A tyrosine on a helix marks this site on the sulfurtransferase complex subunit TusB, from a candidate division WOR-3 bacterium. The binder is a nanobody. All structures and binding effects here are model predictions, and experiments might show otherwise.

Target: MKTLWMFLHTPNTNNIKCIQRMVDNEDAVIFLQNGVYASKLNLEIKSPVFYLKEDVIARGVPVDEKQMIDYSDLVELVFKYNRVVTF

Starting nanobody: QVQLQESGGGLVQPGGSLRLSCAASGSTSSIFMRGWYRQAPGKQRELVAAILENGITNYADSVKGRFTISRDNAKNTVYLQMNSLKPEDTAVYYCTALLDGSGFLYWGQGTQVTVSS

The predicted pose of the binder on its target:
Amino acid sequence: MKTLWMFLHTPNTNNIKCIQRMVDNEDAVIFLQNGVYASKLNLEIKSPVFYLKEDVIARGVPVDEKQMIDYSDLVELVFKYNRVVTF
Amino acid sequence: QVQLQESGGGLVQPGGSLRLSCAASGSTSSIFMRGWYRQAPGKQRELVAAILENGITNYADSVKGRFTISRDNAKNTVYLQMNSLKPEDTAVYYCTALLDGSGFLYWGQGTQVTVSS
Repeated sequence: MKTLWMFLHTPNTNNIKCIQRMVDNEDAVIFLQNGVYASKLNLEIKSPVFYLKEDVIARGVPVDEKQMIDYSDLVELVFKYNRVVTF
Repeated sequence: QVQLQESGGGLVQPGGSLRLSCAASGSTSSIFMRGWYRQAPGKQRELVAAILENGITNYADSVKGRFTISRDNAKNTVYLQMNSLKPEDTAVYYCTALLDGSGFLYWGQGTQVTVSS
């Protein structure tokens, strides 16, 4: 089952450890809204990780440009996966 | 949980217009994104349009300029205005919703749109 792990809120260390254990290689993780503050954490997540560009810019957090996606990409991700889990 | 009820489908001639409605009931305050999918017989379903809680919209390239998604928050209803309809738009249209804190996309029952002479 492909899962999109979506963080809308600032993740804590326990959230990240949980995702590190649960993420499958067919999954993806996306951070948006206050979730983009995850860029300040040591993520070490084995799936693709994305950040919503507008939220990154608005909050001034450091994110690799290759991980940034726009709203069009976000909508496509949501409808691409079998299950979406939000935080 | 949320329930979605679509309406407004039907038969229309090429070049015509239809407006689809999707009324949401239940725990609607946590809806993050609403959208419309369509599926023609023998085809994969495709995203048509989406609107996020902050009002940002997104459209499939095939419908840009012809379709408009909008909402009425007082009625918890999302609309899809479909103009300049083509036979290729013939499909079952499904309303969808994603809730903050939900593990699933919610789906309506679907409404048939048929564009034919």

Numbering runs sequentially along each chain, not by an antibody scheme. Substitutions are always in the binder and are made on the baseline, the best design so far.

## Variant 1

How does Phe32 to Tyr, Glu53 to Asp, Leu98 to Met and Leu99 to Gly compare with the baseline? Phe32 (CDR1) rests on target Leu8 and Leu32, and Leu98 (CDR3) on target Met6, Val78 and Val84. The others only graze the target.

Prediction: It falls short. No reliable pose emerges, so the cause is unclear.

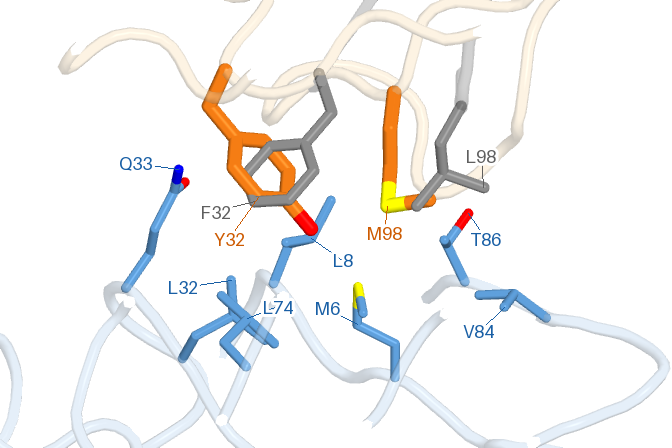
Phe32 to Tyr and Leu98 to Met (old gray, new orange) near target Met6, Leu8, Leu32 and Val84 (blue). These views use one predicted model apiece and draw its polar contacts as dashes; the text counts only contacts that most of the models share.

## Variant 2

What affinity change is expected from Asn54 to Glu, Asp100 to Asn and Leu105 to Phe? Asn54 (CDR2) hydrogen-bonds to target Tyr71. In CDR3, Asp100 bonds to target His9 and Leu105 meets target Phe79.

Prediction: A decrease. The modelled complex is too uncertain to explain it.

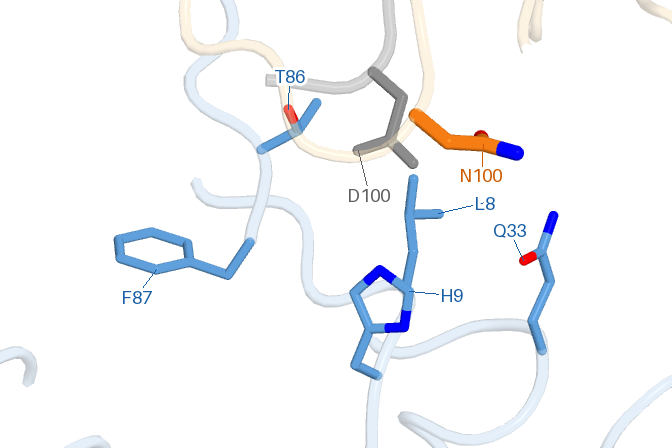
Asp100 to Asn near target Leu8 and His9.

## Variant 3

How does Met33 to Leu with Leu52 to Phe stack up? Met33 (CDR1) touches target Val75, Val78 and Phe79, and Leu52 (CDR2) touches target Tyr71.

Prediction: Ahead, and it becomes the baseline. Phe52 spans target Tyr71, Leu74 and Val75, while Leu33 keeps only Val78 and binder Leu105 leaves Phe79. The larger ring may cover this hydrophobic helix better, though either substitution could contribute.

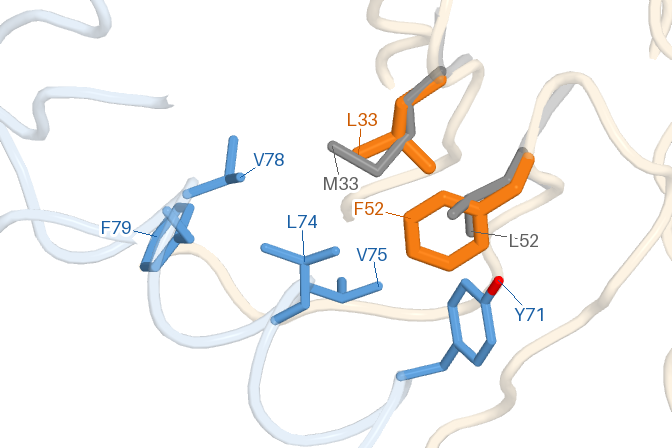
Leu52 to Phe and Met33 to Leu near target Tyr71, Val75 and Val78.

## Variant 4

What does Ser102 to Thr do to affinity? This CDR3 serine grazes target Thr86.

Prediction: Leaves it about the same, so the baseline stays. Threonine also just brushes Thr86, and its extra methyl probably finds little to bury.

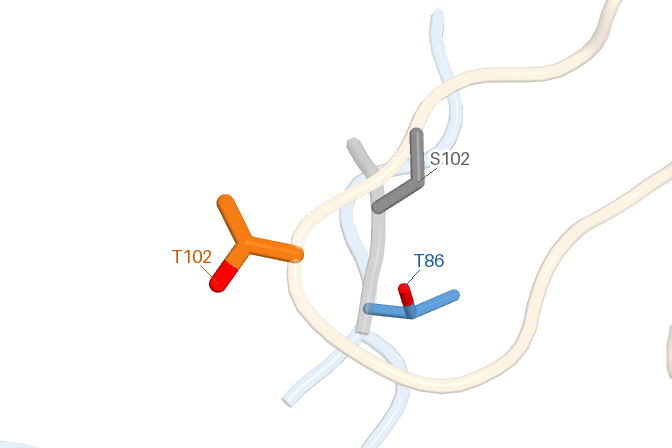
Ser102 to Thr near target Thr86, with the old binder overlaid on the new pose.

## Variant 5

Is Ile56 to Met with Asp100 to Trp worth making? Ile56 (CDR2) leans on target Tyr71, while Asp100 touches target Leu8 and bonds to His9.

Prediction: Probably not, as binding falls sharply. Tryptophan may be too bulky, but without a dependable pose neither substitution can be singled out.

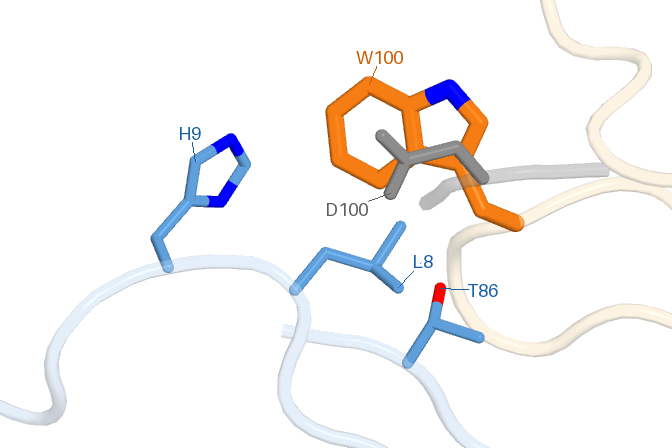
Asp100 to Trp near target Leu8, His9 and Thr86.

## Variant 6

Does Phe52 to Gln weaken the binder? The ring covers target Tyr71, Leu74 and Val75.

Prediction: Yes, greatly, and the binder cannot be placed reliably. A flexible polar amide is probably a poor replacement for a ring on this hydrophobic patch.

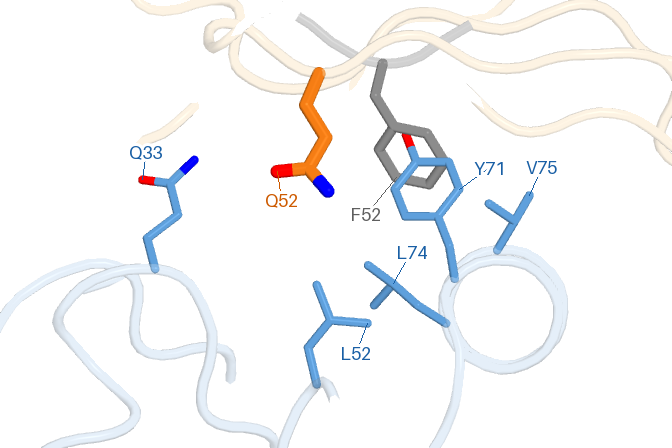
Phe52 to Gln near target Tyr71, Leu74 and Val75.

## Variant 7

How does Phe52 to Tyr, Ile56 to Leu and Asn58 to Ala compare with the baseline? Phe52 and Ile56 share target Tyr71, and Asn58, also in CDR2, meets target Ser72 and Val75.

Prediction: It falls far short, with no trustworthy pose. Reshaping these neighbours together may spoil their fit against the helix.

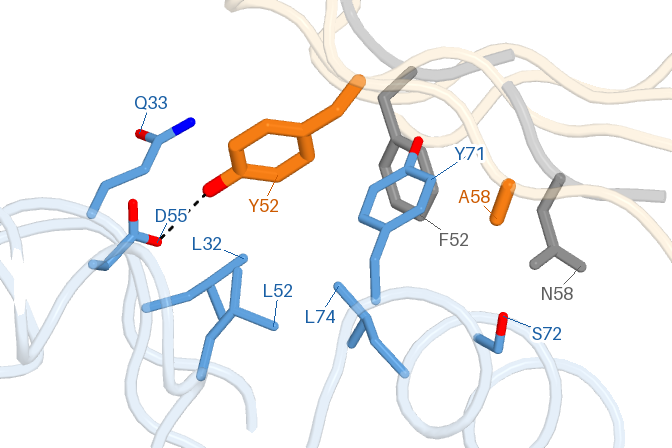
Phe52 to Tyr and Asn58 to Ala near target Tyr71, Ser72 and Leu74.

## Variant 8

What change is expected from Phe32 to Val with Leu33 to Ile? Phe32 contacts target Leu8, Leu32 and Leu74, and Leu33 contacts target Val78.

Prediction: A decrease in affinity. Val32 makes no lasting contact and Ile33 only skims Val78, suggesting these beta-branched side chains lack the reach.

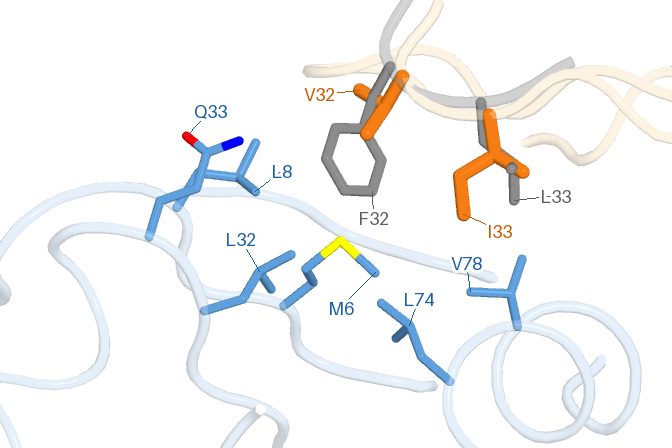
Phe32 to Val and Leu33 to Ile near target Leu8, Leu32 and Val78.

## Variant 9

Where does Leu33 to Lys, Phe52 to Ser and Gly101 to Val stand? Leu33 meets target Val78, Phe52 covers the Tyr71 patch, and the backbone of Gly101 (CDR3) hydrogen-bonds to target Thr86.

Prediction: Far behind the baseline. The pose is uncertain, but placing charged and polar groups on a hydrophobic surface is plausibly costly.

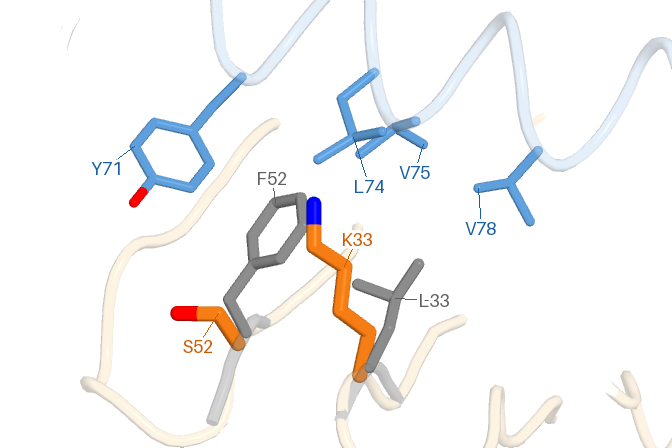
Leu33 to Lys and Phe52 to Ser, overlaid on the earlier pose, near target Tyr71 and Val78.

## Variant 10

What does Phe52 to Tyr alone do to affinity? Phe52 lies against target Tyr71, Leu74 and Val75.

Prediction: Very little, so Phe52 stays. Tyr52 contacts target Tyr71 and Leu74 and hydrogen-bonds to the backbone of Tyr71 and Val75. Binder Glu53 gains a bond to target Gln33. The cost of stripping water from the hydroxyl may offset these gains. Tyrosine alone therefore does not explain variant 7.

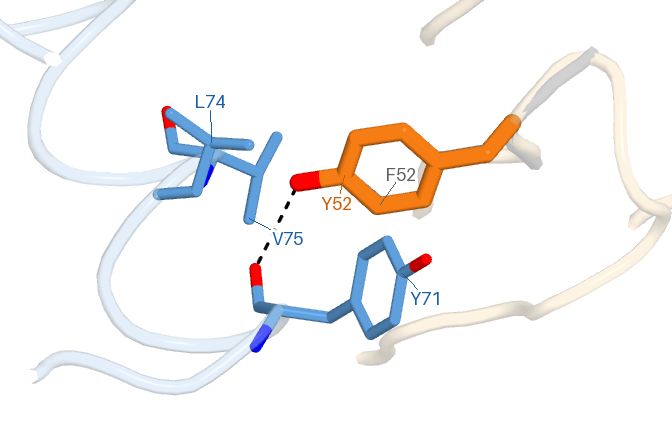
Phe52 to Tyr near target Tyr71, Leu74 and Val75.

## Variant 11

Is Asn58 to Val worthwhile? Asn58 sits against target Ser72 and Val75.

Prediction: Probably, yes. Binding improves, making this the baseline. Val58 keeps those contacts and adds target Tyr71, so a compact nonpolar group seems to suit the helix better than an amide.

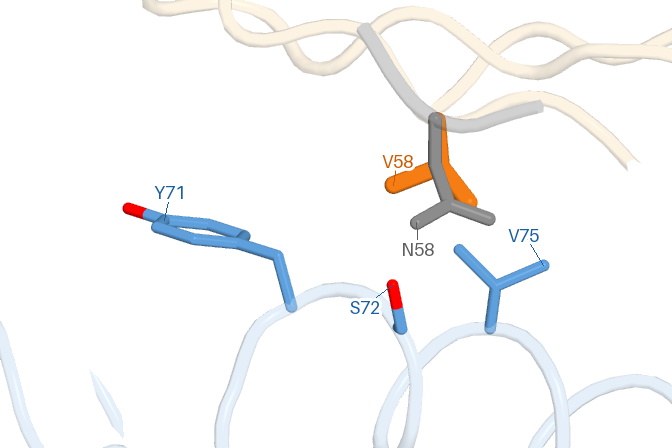
Asn58 to Val near target Tyr71, Ser72 and Val75.

## Variant 12

Does Leu98 to Tyr weaken binding? Leu98 now rests on target strand residues Met6, Val84 and Thr86.

Prediction: Yes. Tyr98 meets target Val78 and Val84. Packing on target Phe79 grows elsewhere, but binder Phe32 loses target Leu8, and binder Asp100 its bond to His9. The bulkier ring may shift the whole interface.

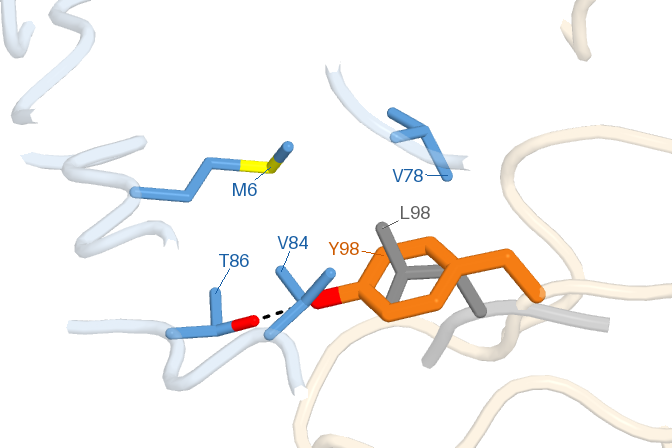
Leu98 to Tyr near target Met6, Val78, Val84 and Thr86.

## Variant 13

How does Ile56 to Val, Asp100 to Leu and Leu105 to Val compare? Ile56 touches target Tyr71, Asp100 target Leu8 and His9, and Leu105 target Val78.

Prediction: It outperforms the baseline and replaces it. Val56 keeps Tyr71, Leu100 keeps Leu8 without the His9 bond, and Val105 grazes Val78. Binder Leu98 leaves target Met6, while binder Gly103 gains a backbone-to-backbone hydrogen bond with target Val84. That pairing may help, though no substitution is isolated.

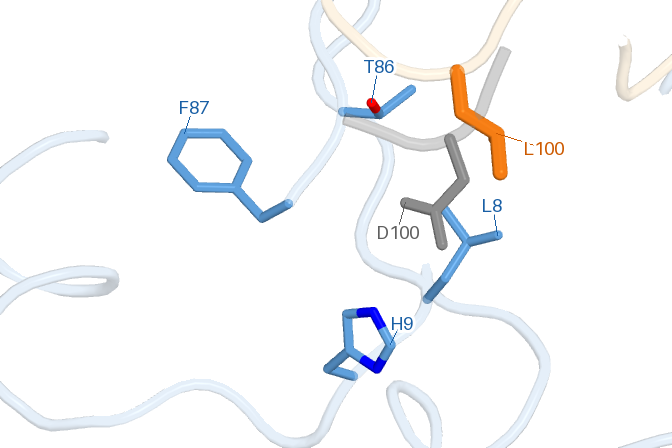
Asp100 to Leu near target Leu8, His9 and Thr86.

## Variant 14

What is expected from Asn54 to Thr, Val58 to Leu, Gly103 to Arg and Val105 to Leu? Asn54 and Gly103 bond to target Tyr71 and Val84 respectively, Val58 sits on the helix, and Val105 grazes target Val78.

Prediction: A large decrease in affinity. Those hydrogen bonds vanish, and Arg103 lies near target Arg83. Lost bonds and charge repulsion probably outweigh the packing that Leu58 keeps and Leu105 adds.

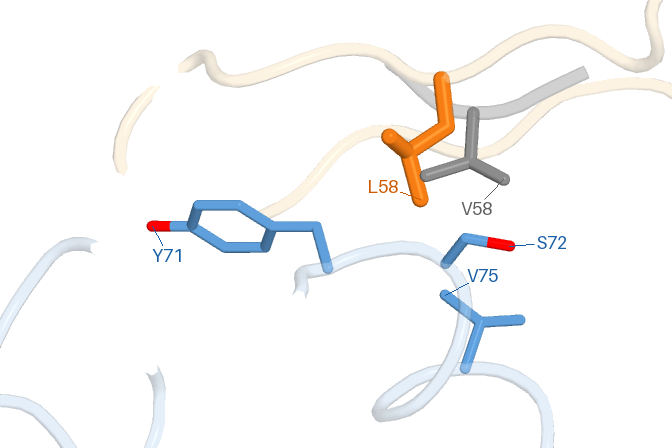
Val58 to Leu near target Tyr71, Ser72 and Val75.

## Variant 15

How does Ser30 to Gly, Glu53 to Asp, Thr57 to Ala and Phe104 to Leu stack up? Ser30 (CDR1) and Thr57 (CDR2) lack stable contacts, Glu53 bonds to target Gln33, and Phe104 (CDR3) lies on target Asn82 and Arg83.

Prediction: Ahead, and it is carried forward. Leu104 only brushes Asn82, and the other new residues make no lasting contact. Packing on target Leu8 and the bond to target Thr86 also disappear, so the contacts do not explain the gain.

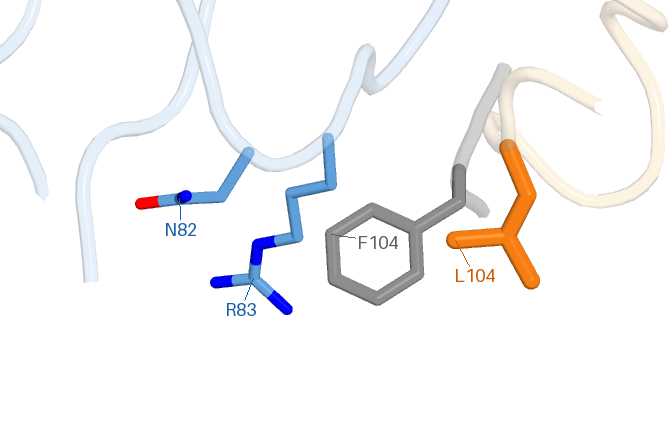
Phe104 to Leu near target Asn82 and Arg83.

## Variant 16

What do Leu33 to Tyr, Phe52 to Asp, Asn54 to Tyr and Leu98 to Asn do to affinity? Leu33 and Phe52 cover the helix around target Val75, Asn54 bonds to target Tyr71, and Leu98 bridges target Val78 and Val84.

Prediction: They reduce it severely, leaving no credible pose. Polar replacements at 52 and 98 plausibly undermine the hydrophobic core.

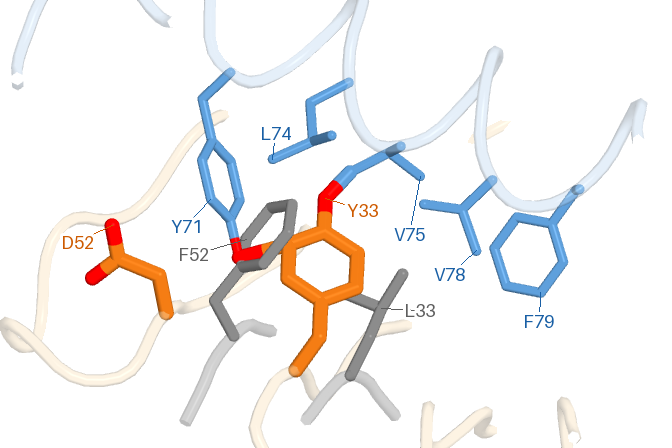
Leu33 to Tyr and Phe52 to Asp near target Tyr71, Val75 and Val78.

## Variant 17

Are Phe52 to Leu, Val58 to Ile, Gly103 to Asp and Val105 to Ala worth making? Phe52 and Val58 share target Tyr71 and Val75, Gly103 bonds to target Val84, and Val105 touches target Phe79.

Prediction: Probably not, as binding drops steeply. Leu52 retains only Tyr71, Ile58 loses Val75, and Asp103 lacks the backbone bond, though Ala105 still reaches Phe79. Thinner helix coverage and lost strand pairing may both contribute.

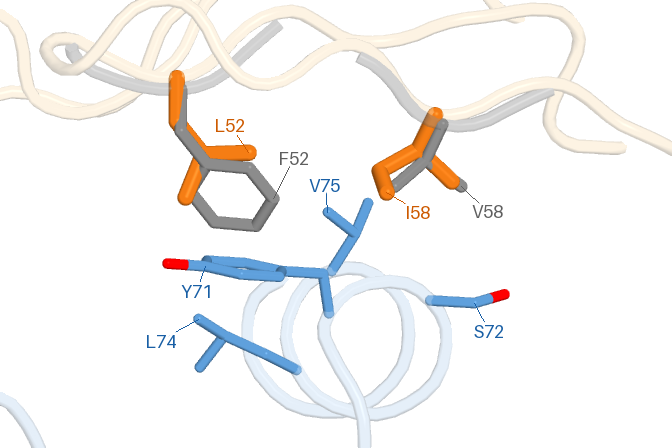
Val58 to Ile and Phe52 to Leu near target Tyr71, Leu74 and Val75.

## What the predictions favor

Variant 15 is the best design overall, with a confidently modelled interface and far better predicted binding than the start.

Final nanobody: QVQLQESGGGLVQPGGSLRLSCAASGSTSGIFLRGWYRQAPGKQRELVAAIFDNGVAVYADSVKGRFTISRDNAKNTVYLQMNSLKPEDTAVYYCTALLLGSGLVYWGQGTQVTVSS

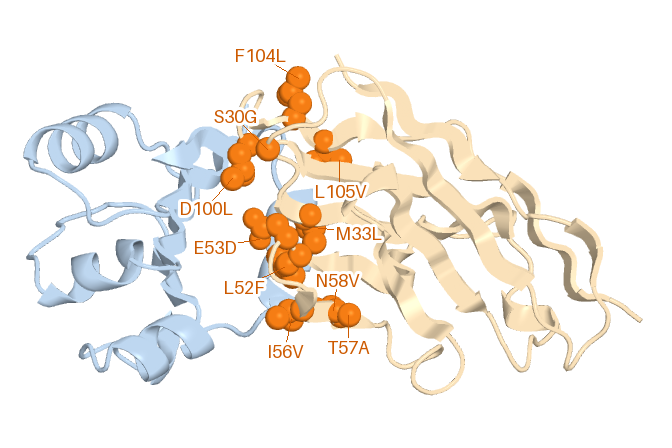
The final complex, with the target pale blue, the binder pale orange and side chains that differ from the start as orange spheres.

The predictions favor hydrophobic coverage of the target helix from Tyr71 to Phe79. On the binder, the clearest preferences are an aromatic ring at 52, valine over asparagine at 58, and leucine over tyrosine at 98. Binder Phe32 reaches the target strands, Leu33 and Val56 line the helix, and Tyr37, Thr96, Val105 and Trp107 surround target Phe79.

Combined substitutions suggest, less firmly, keeping binder Asn54 for its bond to target Tyr71 and Gly103 for backbone pairing with target Val84. The predictions argue against nonaromatic polar residues at 52 and, more tentatively, against beta-branched residues at 32 and 33 or charged side chains at 103.